# Side-chain replacements in a nanobody designed against alkylmercury lyase

The target is an alkylmercury lyase from Actinomycetota, or possibly one domain of it. The site consists mostly of loops, bordered by a helical patch.

Target sequence: MIEVLYFDGCPSHEVFMPRLRALLDAAGIEDPIHEQAVETDVDAQAHRFLGSPTLRIDGVDVDPTAAHPTDYGLQCRLYPTPDGVRGTPPDEWILAALQRRGAALTAD

Starting nanobody (VHH): QLQLVESGGGLVQAGGSLRLSCTASGSANIMGWFRQGPGKEREFVAVINRSIRSRYYVDSVKGRFTISRDNAKNTLYLQMNSLKSEDTAVYYCAALDPYTDSWDYWGKGTRVTVSS

Predicted starting complex, target first:
């Protein structure tokens, strides 16, 4: 399941969605992207939402360190990547997560 | 076009403190400070999002520098304590453009000189 959590009014989410679709298409993945708006601070806590956009592939955040921070909220997410801080996850993290998914699907 | 104007730089002795300010011509979601020391490439110093809940620092300033912002005034701050000669640099205010996901908006910089 490919899931994007966002908060309404986050421009990073709107720009991110076509880039994500292009990456999935290039990887031969036809799965739909399930978008979920996070509307309240209570919902942000319940979803462990670090900020918009959040990408989860089979329930796992594409940022390998996402389990450590707990600053959940209705906010734009900071991605401290090796190439600098960004507002969306880098392609490298997304592609690595898709490769792990592919390996799991073919393990039979 | 977002415009950023830094102030607060100057000469300070090692162990001293300075507070930098950056006034923005409009609101920005993700703002940060960068610096360029003599003969060095520009490096990341600190970042804060609009909610102020998320902040990150380069390791060399952690515990000494504090980034903050006043959204009503469109102003970004950097409180610099326990300054070292290695902190000597031109400090730049920057804002991330969400449409390019890049640090596209920059001030002209403010010079900080830390003497021993």

Numbering is sequential along each chain and follows no antibody scheme. Residues belong to the nanobody unless marked as the target's. Each candidate is built from, and compared with, the incumbent, the best design so far. All structures and effects on binding come from computation, not experiment.

## 1. Y56L/W103D

Y56L/W103D is predicted to weaken binding greatly. In the starting design, Y56 rests against target L78 and P80, and W103 hydrogen-bonds to the backbone of target V85. The candidate cannot be placed reliably, so its contacts are unknown, and neither replacement can be singled out.

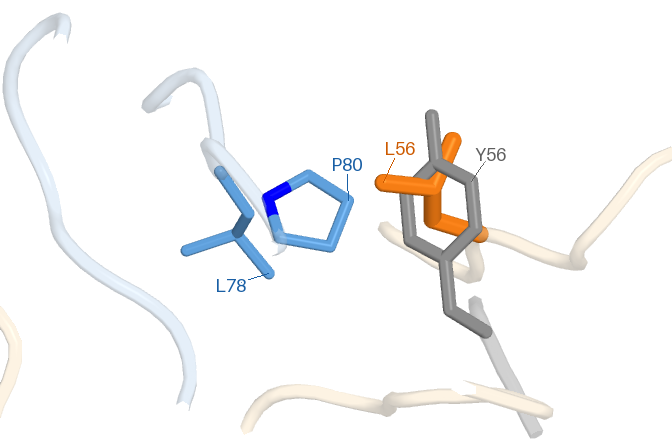
Y56L beside target L78 and P80, with the old side chain gray, the new one orange and target residues blue. Only one of the repeated predictions is pictured each time, with dashes for its possible hydrogen bonds; only those that persist from model to model count as bonds in the text.

## 2. N29D/I30F/S54N

N29D/I30F/S54N underperforms in silico. Position 29 still touches target C76, while the larger F30 extends beyond target C76 and L78 to R77 and G87. N54 keeps the hydrogen bond to target D71 but leaves L78, and R53 loses its bond to the backbone of target Y72. These losses may outweigh the broader packing.

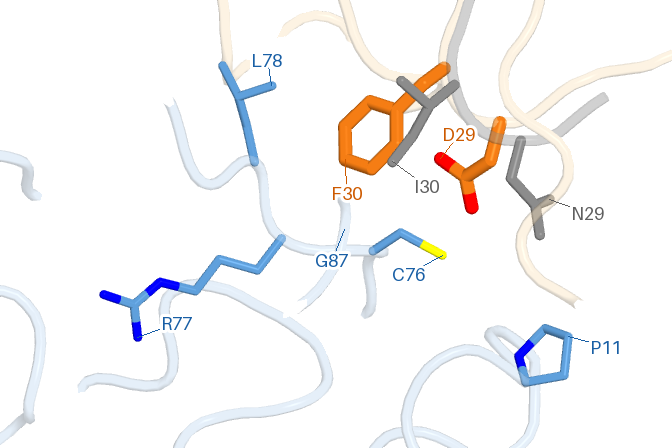
I30F and N29D with target P11, C76, R77, L78 and G87.

## 3. N29D/R55K

With N29D/R55K, predicted affinity rises, and this candidate becomes the incumbent. D29 lies against target C76 as the asparagine does, and position 55 only grazes target L78 with either side chain. The unchanged S54 gains a hydrogen bond to target Q75. That may help, but the replacements' own contacts do not explain the gain.

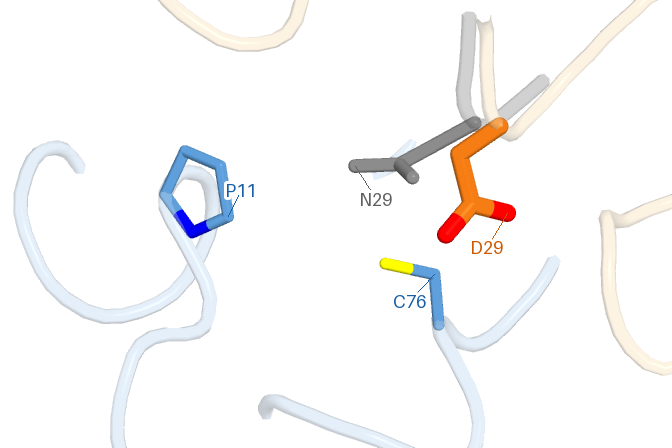
N29D near target P11 and C76.

## 4. S51V

S51V is predicted to destabilize the complex severely. Serine hydrogen-bonds to target Q75, whereas valine, lacking a hydroxyl, merely presses against it. The glutamine's amide probably needs a polar partner here.

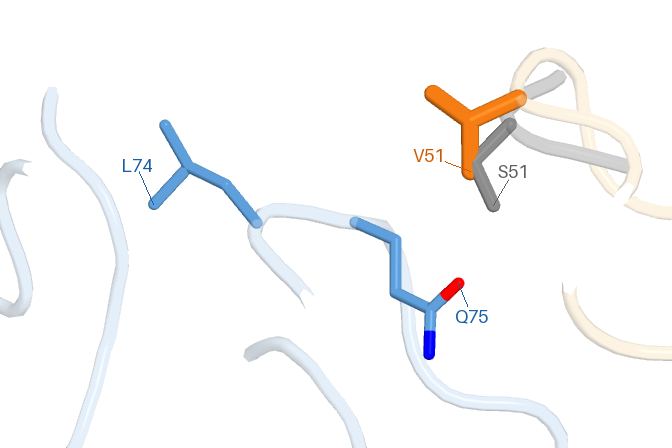
S51V alongside target L74 and Q75.

## 5. S51R/Y56F

The S51R/Y56F candidate is far less likely to bind, by the model. R51 touches target Q75 but hydrogen-bonds to the backbone of target L74 instead. F56 stays on target P80 and loses L78. The missing bond to target Q75 echoes S51V, although the reduced packing at 56 may also matter.

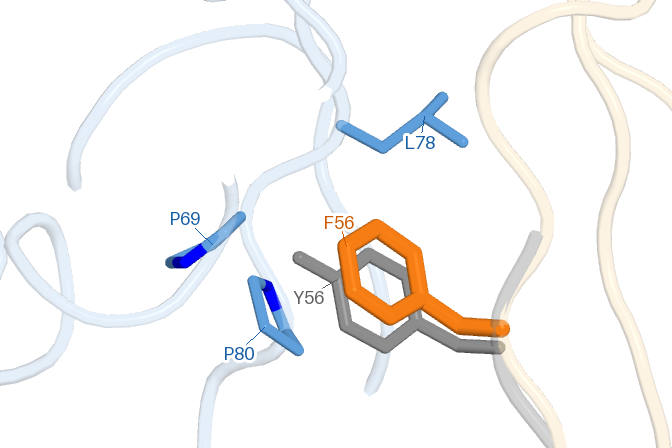
Y56F with target P69, L78 and P80.

## 6. Y56L/D101H

Y56L/D101H underperforms by a wide margin in silico, yielding no dependable arrangement of the complex. The incumbent's D101 nestles against target R86, G87 and T88, hydrogen-bonding to that loop's backbone and to the threonine. Histidine may be a poor substitute for this compact acceptor, but Y56, over target L78 and P80, changes too.

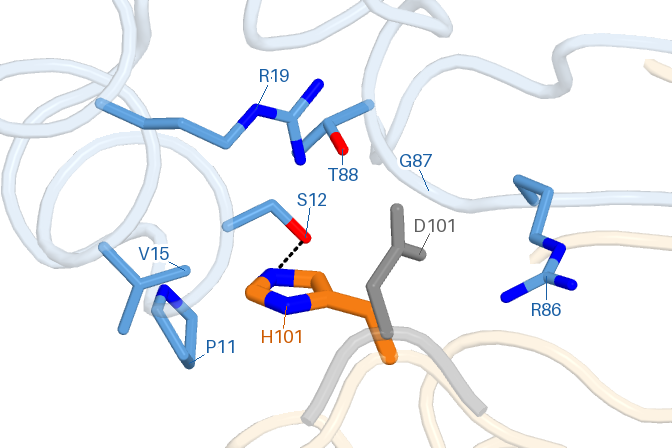
D101H amid target residues including R86, G87 and T88.

## 7. P98Q

P98Q is predicted to strengthen binding and is carried forward. Glutamine preserves proline's contact with target P11 and adds a hydrogen bond to target S12. The benefit plausibly comes from a longer, more flexible residue engaging more of the target.

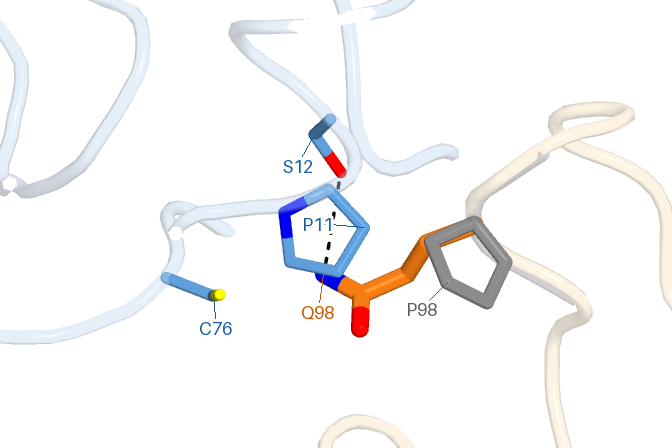
P98Q beside target P11, S12 and C76.

## 8. I48M

I48M leaves predicted affinity essentially unchanged and is not kept. Both side chains only brush target L78, suggesting a peripheral position. L96 picks up contact with target R86, to no evident benefit.

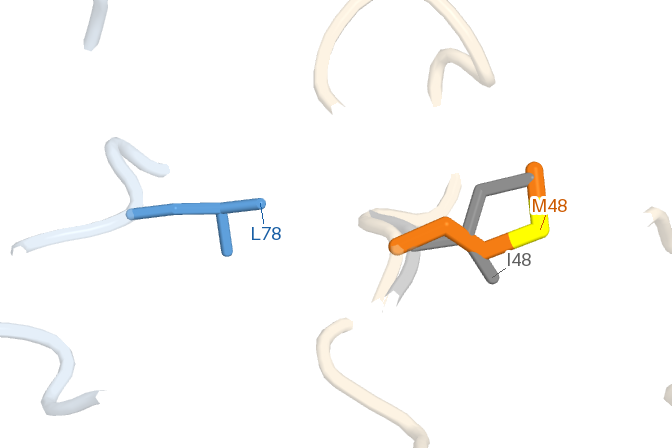
I48M and target L78.

## 9. I30Y/N49D/K55V

For I30Y/N49D/K55V, predicted affinity falls steeply. Y30 spreads from target L78 to C76 and G87 and bonds to the backbone of target R77. D49 retains the hydrogen bond to target C76 but loses Q75 and L78, while V55 remains marginal.

Elsewhere, S54 gains a bond to the backbone of target C76, but D29, S51 and R53 lose their interactions with target C76, Q75 and G73, respectively. Disrupted bonding around target Q75 is a plausible cause.

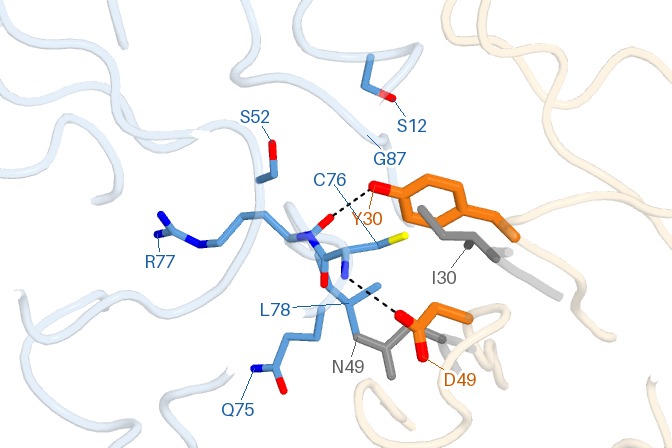
I30Y and N49D with target residues including Q75, C76, R77 and L78.

## 10. I30Y

I30Y alone is predicted to weaken binding sharply. Where isoleucine touches target L78, tyrosine also reaches target C76, R77 and G87, again with a backbone hydrogen bond. However, N49 loses its bond to target Q75 and its contact with L78, and Y99 parts from target P11. The bulky ring seems to gain contacts at its neighbors' expense.

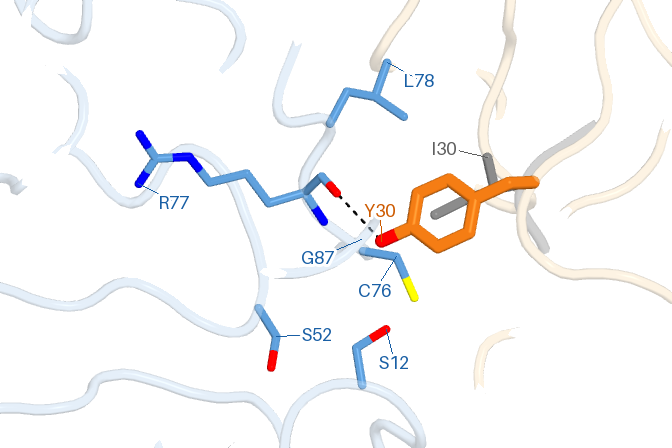
I30Y among target residues including C76, R77, L78 and G87.

## 11. D29N/Q98A

D29N/Q98A is predicted to destabilize the complex. Position 29 stays on target C76, and A98 still meets target P11 but loses the bond to S12. Y99 leaves target V15, while L96 gains target R86. Shortening residue 98 is a reasonable explanation, although removing the charge at 29 may contribute.

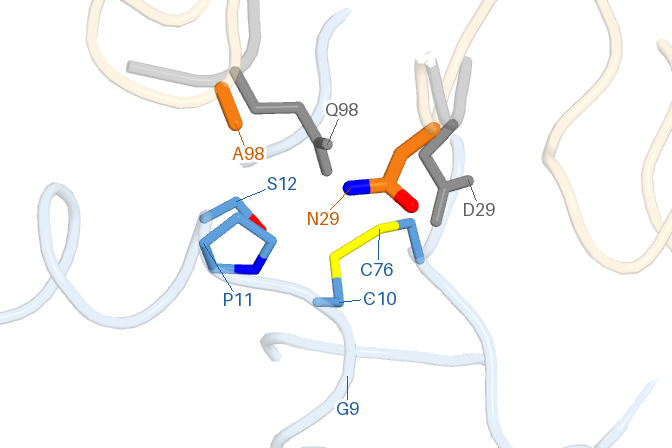
Q98A and D29N with target G9, C10, P11, S12 and C76.

## 12. S54N

S54N makes the nanobody less likely to bind, by the model. Asparagine keeps contact with target L78 but forfeits serine's hydrogen bonds to target D71 and Q75. Nearby, S51 settles against target Q75 and R53 leaves target G73. As in candidate 2, asparagine appears unable to combine bonding and packing as the smaller serine does.

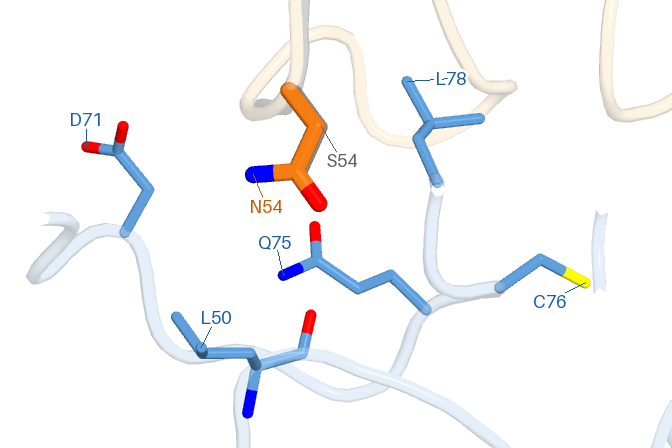
S54N near target L50, D71, Q75, C76 and L78.

## 13. N49S

With N49S, predicted affinity drops markedly. Serine still touches target L78, but the hydrogen bonds to target Q75 and the C76 backbone disappear, and the contacts of S51 and R53 shift as in candidate 12. Asparagine's longer amide, both donor and acceptor, probably bridges partners that a hydroxyl cannot span.

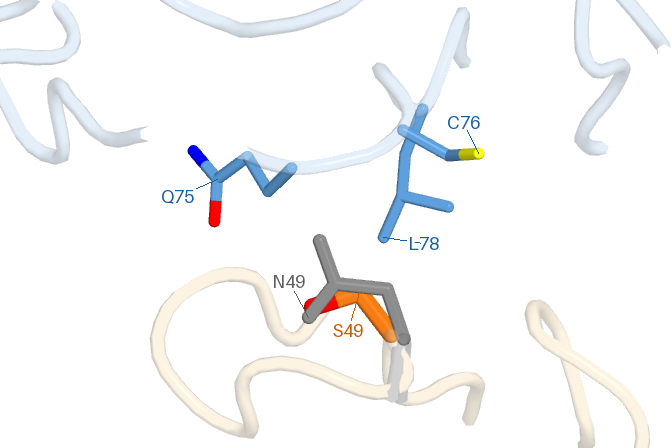
N49S beside target Q75, C76 and L78.

## 14. R53H/D101S/W103F

R53H/D101S/W103F underperforms heavily in silico. It replaces the arginine that forms a salt bridge with target D41, the aspartate bonded to target G87 and T88, and the tryptophan bonded to the backbone of target V85. Phenylalanine lacks tryptophan's ring NH donor, but no trustworthy complex emerges and the loss cannot be apportioned.

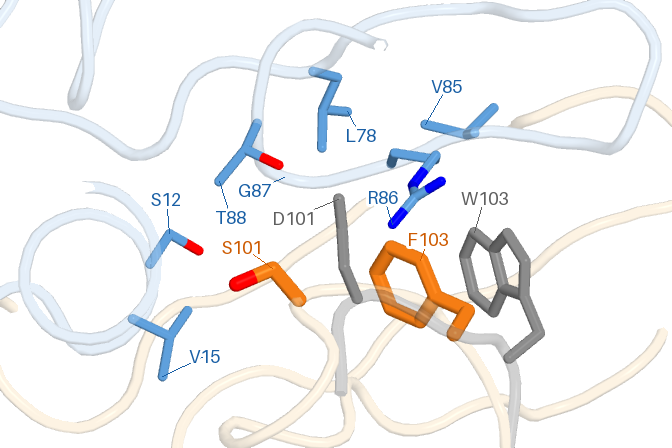
D101S and W103F with target residues including V85, R86, G87 and T88.

## 15. Y56D/L96P

Y56D/L96P is predicted to destabilize the complex greatly, leaving its geometry uncertain. Aspartate would put a charge where tyrosine covers the nonpolar target L78 and P80. L96 only skims target V85, R86 and G87, but proline could distort the nanobody's backbone. Either effect might be responsible.

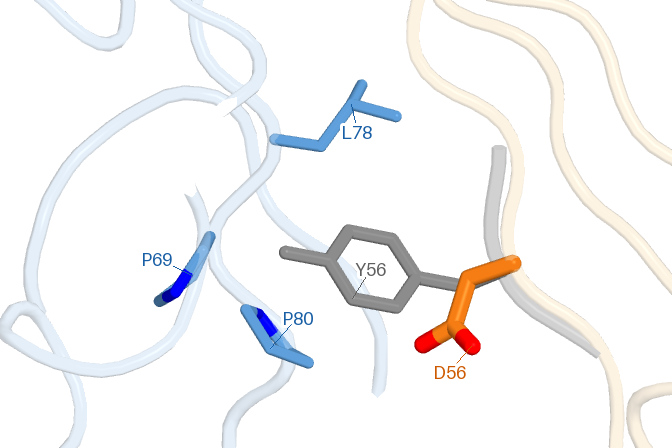
Y56D, overlaid on the incumbent's pose, with target P69, L78 and P80.

## 16. R53I/Y56I/Q98L

R53I/Y56I/Q98L outperforms the incumbent in silico and takes its place. I53 gives up the salt bridge to target D41 and the contacts with target Y72 and G73, lying instead against target D71 and Q75. I56 still covers target L78 and P80. L98 keeps target P11 and trades the bond to S12 for contact with C76.

L96 also gains target R86, while N49 leaves target L78. Nonpolar packing may compensate for the lost polar bonds, but no single replacement can be credited.

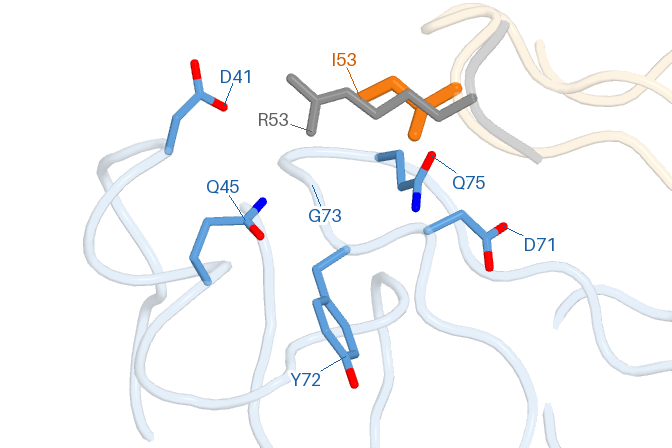
R53I with target D41, Q45, D71, Y72, G73 and Q75.

## Final design and target preferences

Candidate 16 is the best overall, with predicted binding far stronger than that of the starting design. It carries N29D/R53I/R55K/Y56I/P98L.

Final sequence: QLQLVESGGGLVQAGGSLRLSCTASGSADIMGWFRQGPGKEREFVAVINRSIISKIYVDSVKGRFTISRDNAKNTLYLQMNSLKSEDTAVYYCAALDLYTDSWDYWGKGTRVTVSS

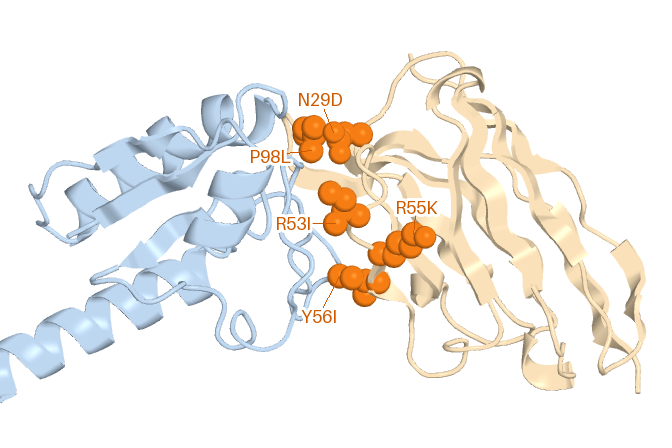
The final complex, with the target pale blue, the nanobody pale orange and side chains that differ from the start as orange spheres.

The predictions favor small polar side chains around target Q75. N49, S51 and S54 all hydrogen-bond to it, and a single replacement at each lowers predicted affinity. D101 and W103 bond to the target's V85–T88 loop and appear worth keeping, although they are only replaced alongside other positions.

Around these bonds, the predictions favor nonpolar packing: I30, F44, V47 and I56 over the surface formed by target L78, P80 and V85, and L98 and Y99 at target P11. Position 98 accommodates glutamine or leucine. In the final combination, neither a salt bridge at 53 nor an aromatic ring at 56 is required.

The changes to avoid are bulky rings at 30 and, less certainly, a charge at 56 or proline at 96. Above all, the predictions disfavor giving up hydrogen bonds to target Q75, even in exchange for new contacts.